Q: An isoleucine near the end of the target chain lies against both helices of a 66-residue minibinder. The target is a bacterial virulence RhuM family protein, possibly just one domain of it.

Target sequence: MENLIEIYQGNDGQTQIEVKFENETTWLTNSQLVELFKSSKANISEHIKNIFESEELDKVSTVRDFRTVQMEGKRAVERDRVHYNLDVIIAES

Starting binder: NNESKRQRRILRREKRRFKRNIRRFKRAIKRLEKDGSKKAKRKIRKYKRKIDGLNKLYDFHEKFLQ

Backbone model:
């Protein structure tokens, strides 16, 4: 199944975020959540930890690994990165 | 093509979901503003950041659908 990847530009016009669409929803990495919500890695990690410790969401349906292409110098390198879907984004914890 | 049409429907459905949750968070902020406590103020900031992020996702989906 083809993954739809789009570039989202941040408020400052300099930041770009690759957003994945899979299984009829949006998937974001923790780094993308930090940038999109103008938060910190610590805040995002704590939010995610609280959601799953409280059993508010099921990990199987809300957390997935996707292959991500990253530039390391001039080379494009494929790496697996953990992604979270919209349910994690909108959870109230 | 059929795949493109399906993806556009998904994006429109997500846009509606973004707006619904933005309204939900705005209502929660309105209730918390009456409280004034440090805990309430922290929750308000959290909700405002969620709203900002959802607005960005909404705009992203809008641009893709053009």

How are the mutants compared?

A: Each is set against the working design, the best one so far. The structures, and every verdict on whether binding rises, falls or holds, are computed rather than measured.

Q: In the binder's second helix, K46 hydrogen-bonds to the backbone of target S93. What does K46W do?

A: Predicted affinity is higher, and this becomes the working design. The tryptophan trades that bond for packing against target F37 and H47, whose rings probably suit its broad aromatic face.

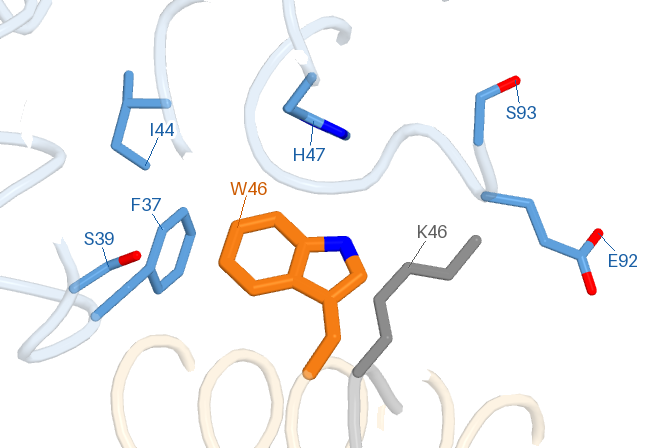
K46W, with the old side chain gray, the new one orange, and target residues including F37, H47 and S93 blue. Each close-up shows one of several predicted models, with close polar atoms joined by dashes; a bond that most other predictions lack is treated as absent in the text.

Q: Binder R17, in the first helix, touches target L86 and forms a salt bridge with D87. Binder F60, in the second, rests on target I7 and V19. What about R17E+F60Y?

A: The pair is predicted to be tolerated, without gain, so it is not kept. E17 loses the bridge, while Y60 meets target Y8 and hydrogen-bonds to the Q9 backbone. The effects may cancel, or both may be small.

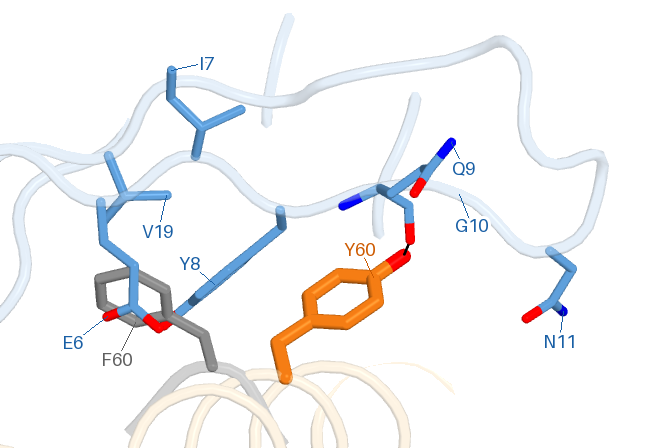
F60Y beside target I7, Y8, Q9 and V19.

Q: Binder W46 lies on target F37 and H47, and binder R49 grazes F37, K38 and S39. How does W46I+R49L fare?

A: It is disfavored by the calculation. No reliable bound arrangement emerges, so contacts cannot explain the loss.

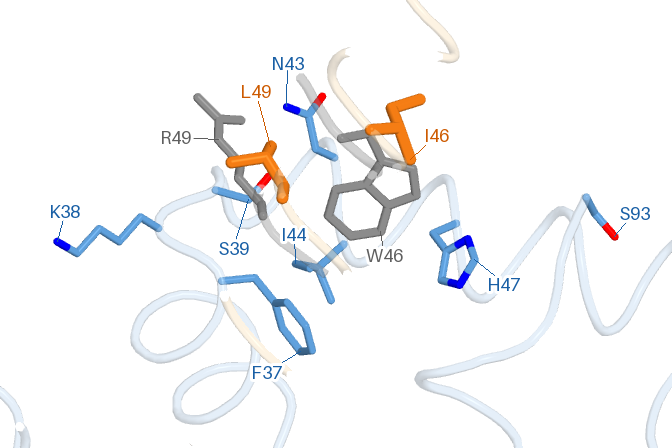
W46I+R49L near target F37, K38, S39 and H47.

Q: Take R6Q+R31K+Y47H+K50M. In the first helix, R6 brushes target E24 and R31 has no lasting contact. In the second, Y47 engages target E92, while K50 touches F37 and bonds to the A91 backbone.

A: Predicted affinity is about the same, and the working design stands. Binder H47 hydrogen-bonds to target E92, and M50 lies against F37 and I89, where nonpolar packing may compensate for the lost bond.

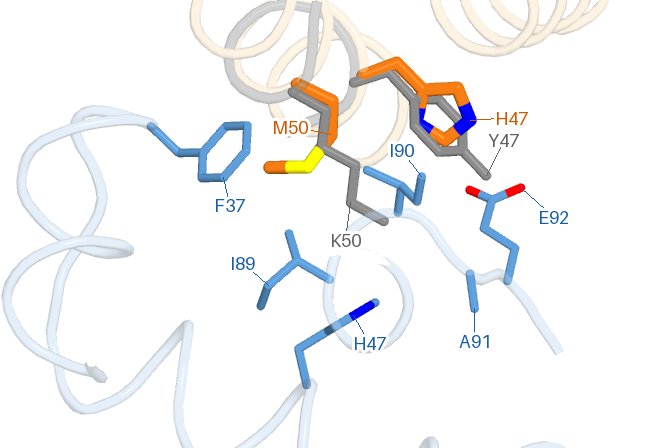
Y47H+K50M with target F37, I89, A91 and E92.

Q: R17N+W46I replaces the arginine paired with target D87 and the tryptophan on F37 and H47. What follows?

A: This mutant is predicted to bind more weakly, and its placement is too uncertain to read contacts. Both mutants containing W46I lose ground, but neither isolates it.

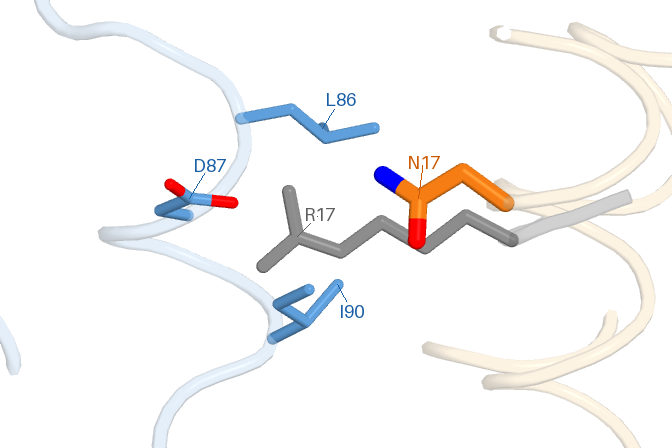
R17N beside target L86, D87 and I90.

Q: In the first helix, L11 sits on target F21, and E14 hydrogen-bonds to T25 and T26. In the second, R49 skims target K38 and L54 touches I90. What of L11F+E14L+R49Q+L54D?

A: It is predicted to be severely damaging, with no dependable model of the complex. Leucine cannot make glutamate's side-chain hydrogen bonds, and aspartate would put a charge beside nonpolar I90, though any of the substitutions could contribute.

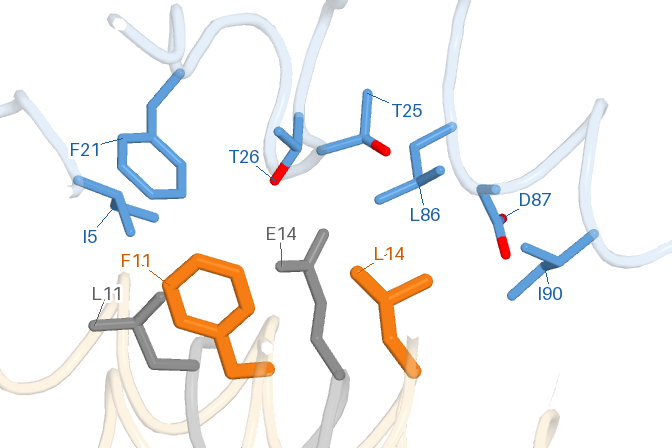
L11F+E14L near target F21, T25, T26 and L86.

Q: Binder Y47 bonds to the backbone of target E92, and G53, further along that helix, scarcely reaches target L36 and F37. And Y47R+G53Y?

A: The calculation is essentially indifferent, so neither is carried forward. R47 forms a salt bridge with target E92, and Y53 packs against F37, I44 and I89. The binder shifts, however, and its F25 and L54 leave target I90, which may offset the added contacts.

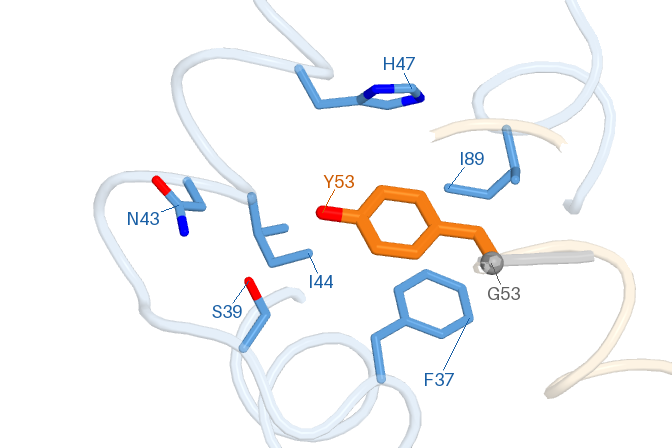
G53Y near target F37, I44 and I89, with the old binder overlaid on the new pose.

Q: N21, in the binder's first helix, rests on target I90. What does N21L give?

A: Predicted affinity is lower. Leucine still touches I90, but binder L54 loses that contact, and binder R24 loses its salt bridge to target E92. Leucine's bulk may disturb the nearby fit.

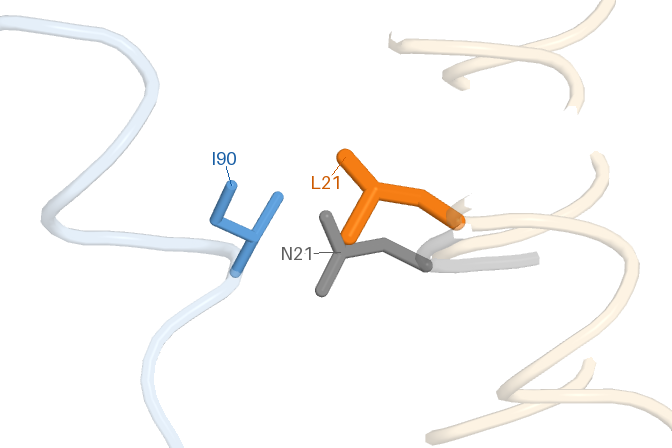
N21L beside target I90.

Q: What about R49L alone, where the arginine only skirts target F37, K38 and S39?

A: It is predicted to be damaging. Leucine merely grazes F37, and the contacts offer no clear explanation. The loss with W46I+R49L therefore cannot simply be assigned to position 46.

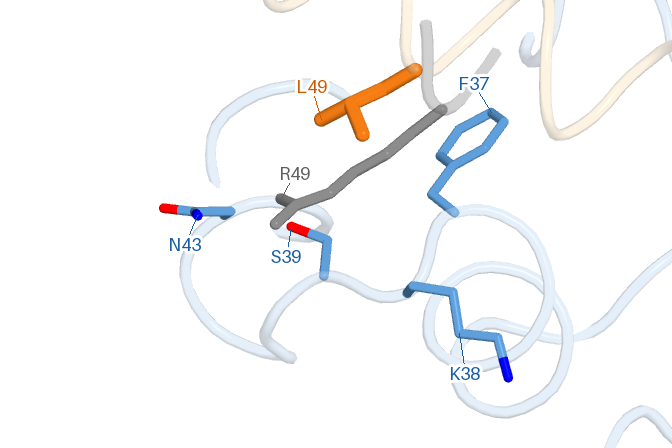
R49L near target F37, K38, S39 and N43.

Q: K50R+F60Y changes the lysine on target F37 and A91 and the phenylalanine on I7 and V19. How does it compare?

A: Predicted binding holds roughly level, leaving the working design in place. R50 touches target F37 and I89 and bonds to the I89 backbone, while Y60 again reaches Y8 and Q9. Position 50 seems to accept various long side chains.

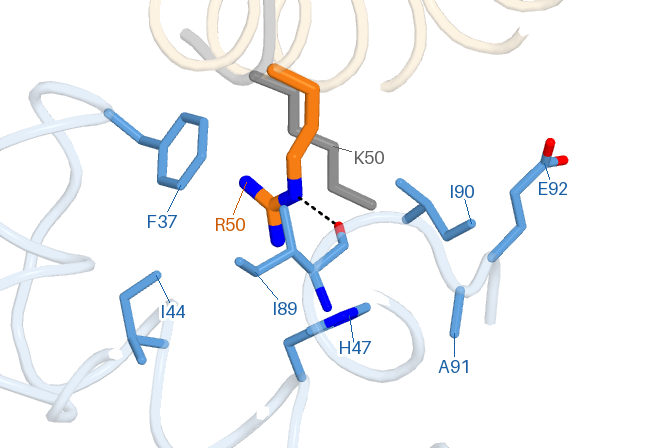
K50R with target F37, I89 and A91.

Q: With binder L11 on target F21, and G53 at the edge of target L36 and F37, what does L11F+G53N do?

A: Predicted affinity is much lower, and no trustworthy pose results. Both mutants containing L11F fall sharply, so its ring may crowd F21, but it is not isolated in either.

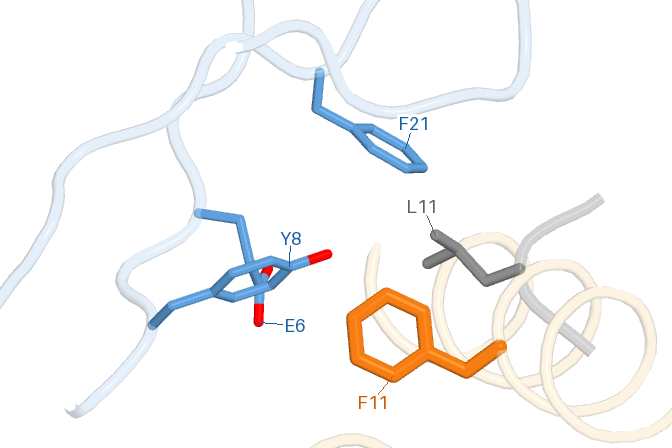
L11F near target E6, Y8 and F21.

Q: First-helix F25 contacts target I90, and second-helix L57 contacts L36 and I89. What happens with F25Y+L57V?

A: The calculation disfavors it. Y25 hydrogen-bonds to the I90 backbone instead of packing there, and the shorter V57 touches target L36 and L86 but not I89. Poorer packing at either position could be responsible.

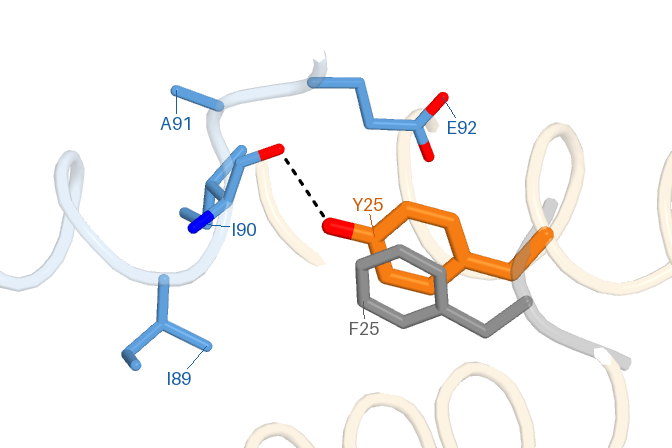
F25Y beside target I89, I90, A91 and E92.

Q: In the first helix, I10 lies against target E24 and N21 against I90. How about I10S+N21A?

A: It is predicted to bind far more tightly and becomes the working design. S10 hydrogen-bonds to E24, A21 keeps contact with I90, and binder F18 now reaches I90 too. A hydroxyl plausibly suits the carboxylate, and alanine may fit where leucine crowds, but their shares cannot be separated.

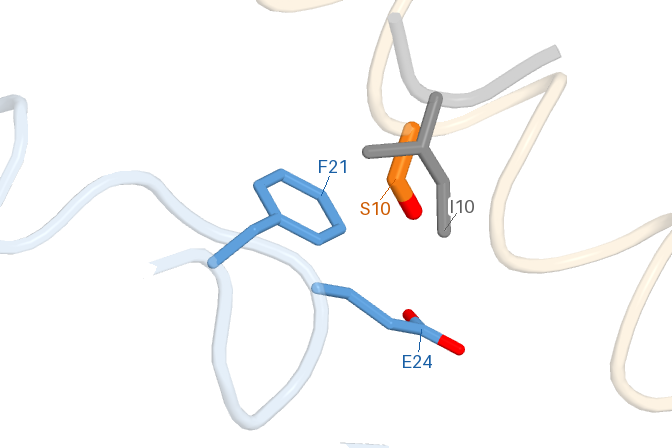
I10S beside target F21 and E24.

Q: E3, in the binder's opening loop, hardly meets target M1. What does E3L change?

A: It is predicted to be neutral and is not kept. The leucine finds no steady partner, which probably explains why.

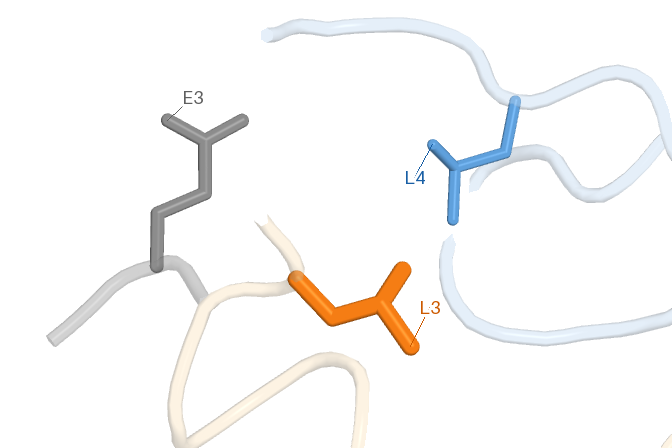
E3L near target L4, with the old binder overlaid on the new pose.

Q: Consider E3L+E14R+F25L+D59S. E3 brushes target M1, E14 bonds to T25 and T26, F25 now rests on E92, and second-helix D59 has no stable contact.

A: This mutant is predicted to bind more weakly. R14 lies against target F21, T25 and L86 without the hydrogen bonds, a likely cost. L25 still touches E92, but binder R24 loses its salt bridge there. L3 and S59 remain unengaged.

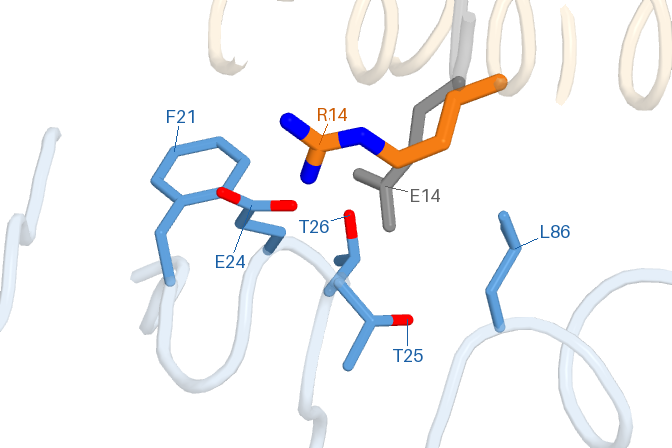
E14R with target F21, T25, T26 and L86.

Q: And E3L+F18L+W46K+F60V? E3 grazes target M1, first-helix F18 touches L86 and I90, W46 engages F37, I44, H47 and S93, and F60 lies on I7 and Y8.

A: The combination is predicted to be advantageous and becomes the working design. L3 meets target L4, L18 keeps L86, and V60 touches Y8 and V19, while K46 scarcely reaches S93. Binder L57 moves from target L36 to V19 and I89. Smaller side chains may let the helices settle differently, outweighing the lost tryptophan contacts, but no single substitution can be credited.

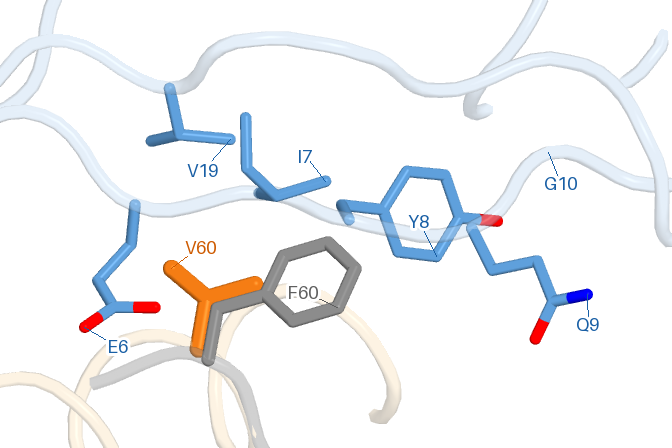
F60V beside target I7, Y8 and V19.

Q: E14K+G53F replaces the glutamate bonded to target T25 and T26 and the glycine earlier seen near L36 and F37. What is predicted?

A: It is strongly disfavored by the calculation, with no credible bound structure. Since tyrosine at 53 is tolerated in an earlier mutant, suspicion falls on the charge reversal at 14, though that remains an inference.

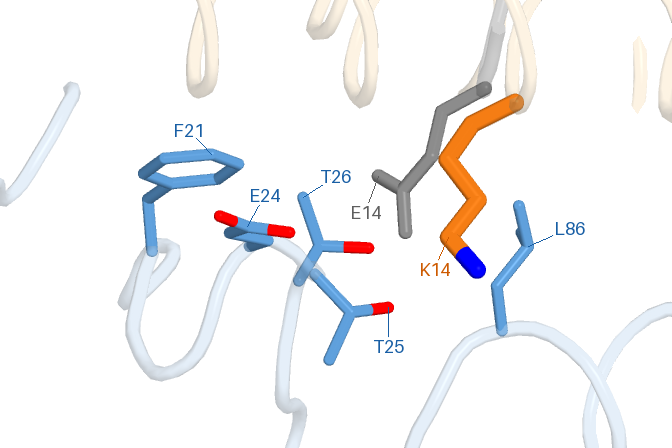
E14K near target E24, T25, T26 and L86.

Q: Which design is best overall?

A: The one carrying E3L+I10S+F18L+N21A+F60V, with position 46 back to lysine. Its predicted affinity is far higher than the start's, and its interface is modelled with confidence.

Final binder: NNLSKRQRRSLRREKRRLKRAIRRFKRAIKRLEKDGSKKAKRKIRKYKRKIDGLNKLYDVHEKFLQ

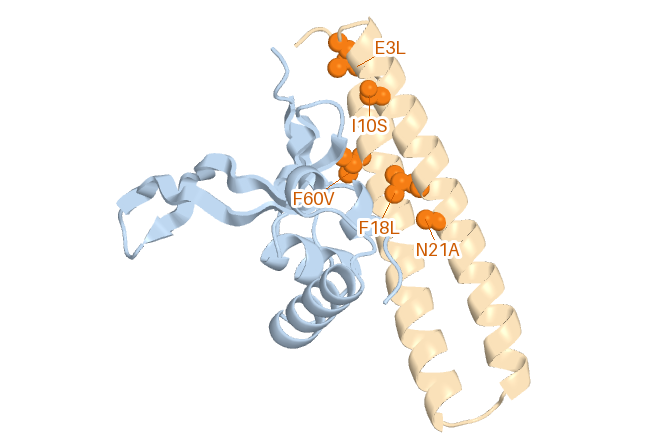
The final complex, with the target pale blue, the binder pale orange and side chains differing from the start as orange spheres.

Q: What does this target want from a binder?

A: Along the first helix, the predictions favor glutamate at 14 to accept hydrogen bonds from target T25 and T26, leucine at 11 against F21, and the pairing of serine at 10 near E24 with alanine at 21 against I90. Binder R6, R13 and R17 complement the target's acidic E24 and D87, although the R17 bridge appears replaceable.

Along the second, they favor arginine at 49, a long side chain at 50 against target F37, and nonpolar residues at 54, 57, 60 and 64 covering F37, I89, V19, Y8 and F21. Tryptophan at 46 helps in one setting but is not required.

They disfavor leucine at 21 or 49, and the F25Y+L57V pair. With less certainty, because these substitutions appear only in combinations, they also argue against replacing E14 and against L11F, W46I and L54D.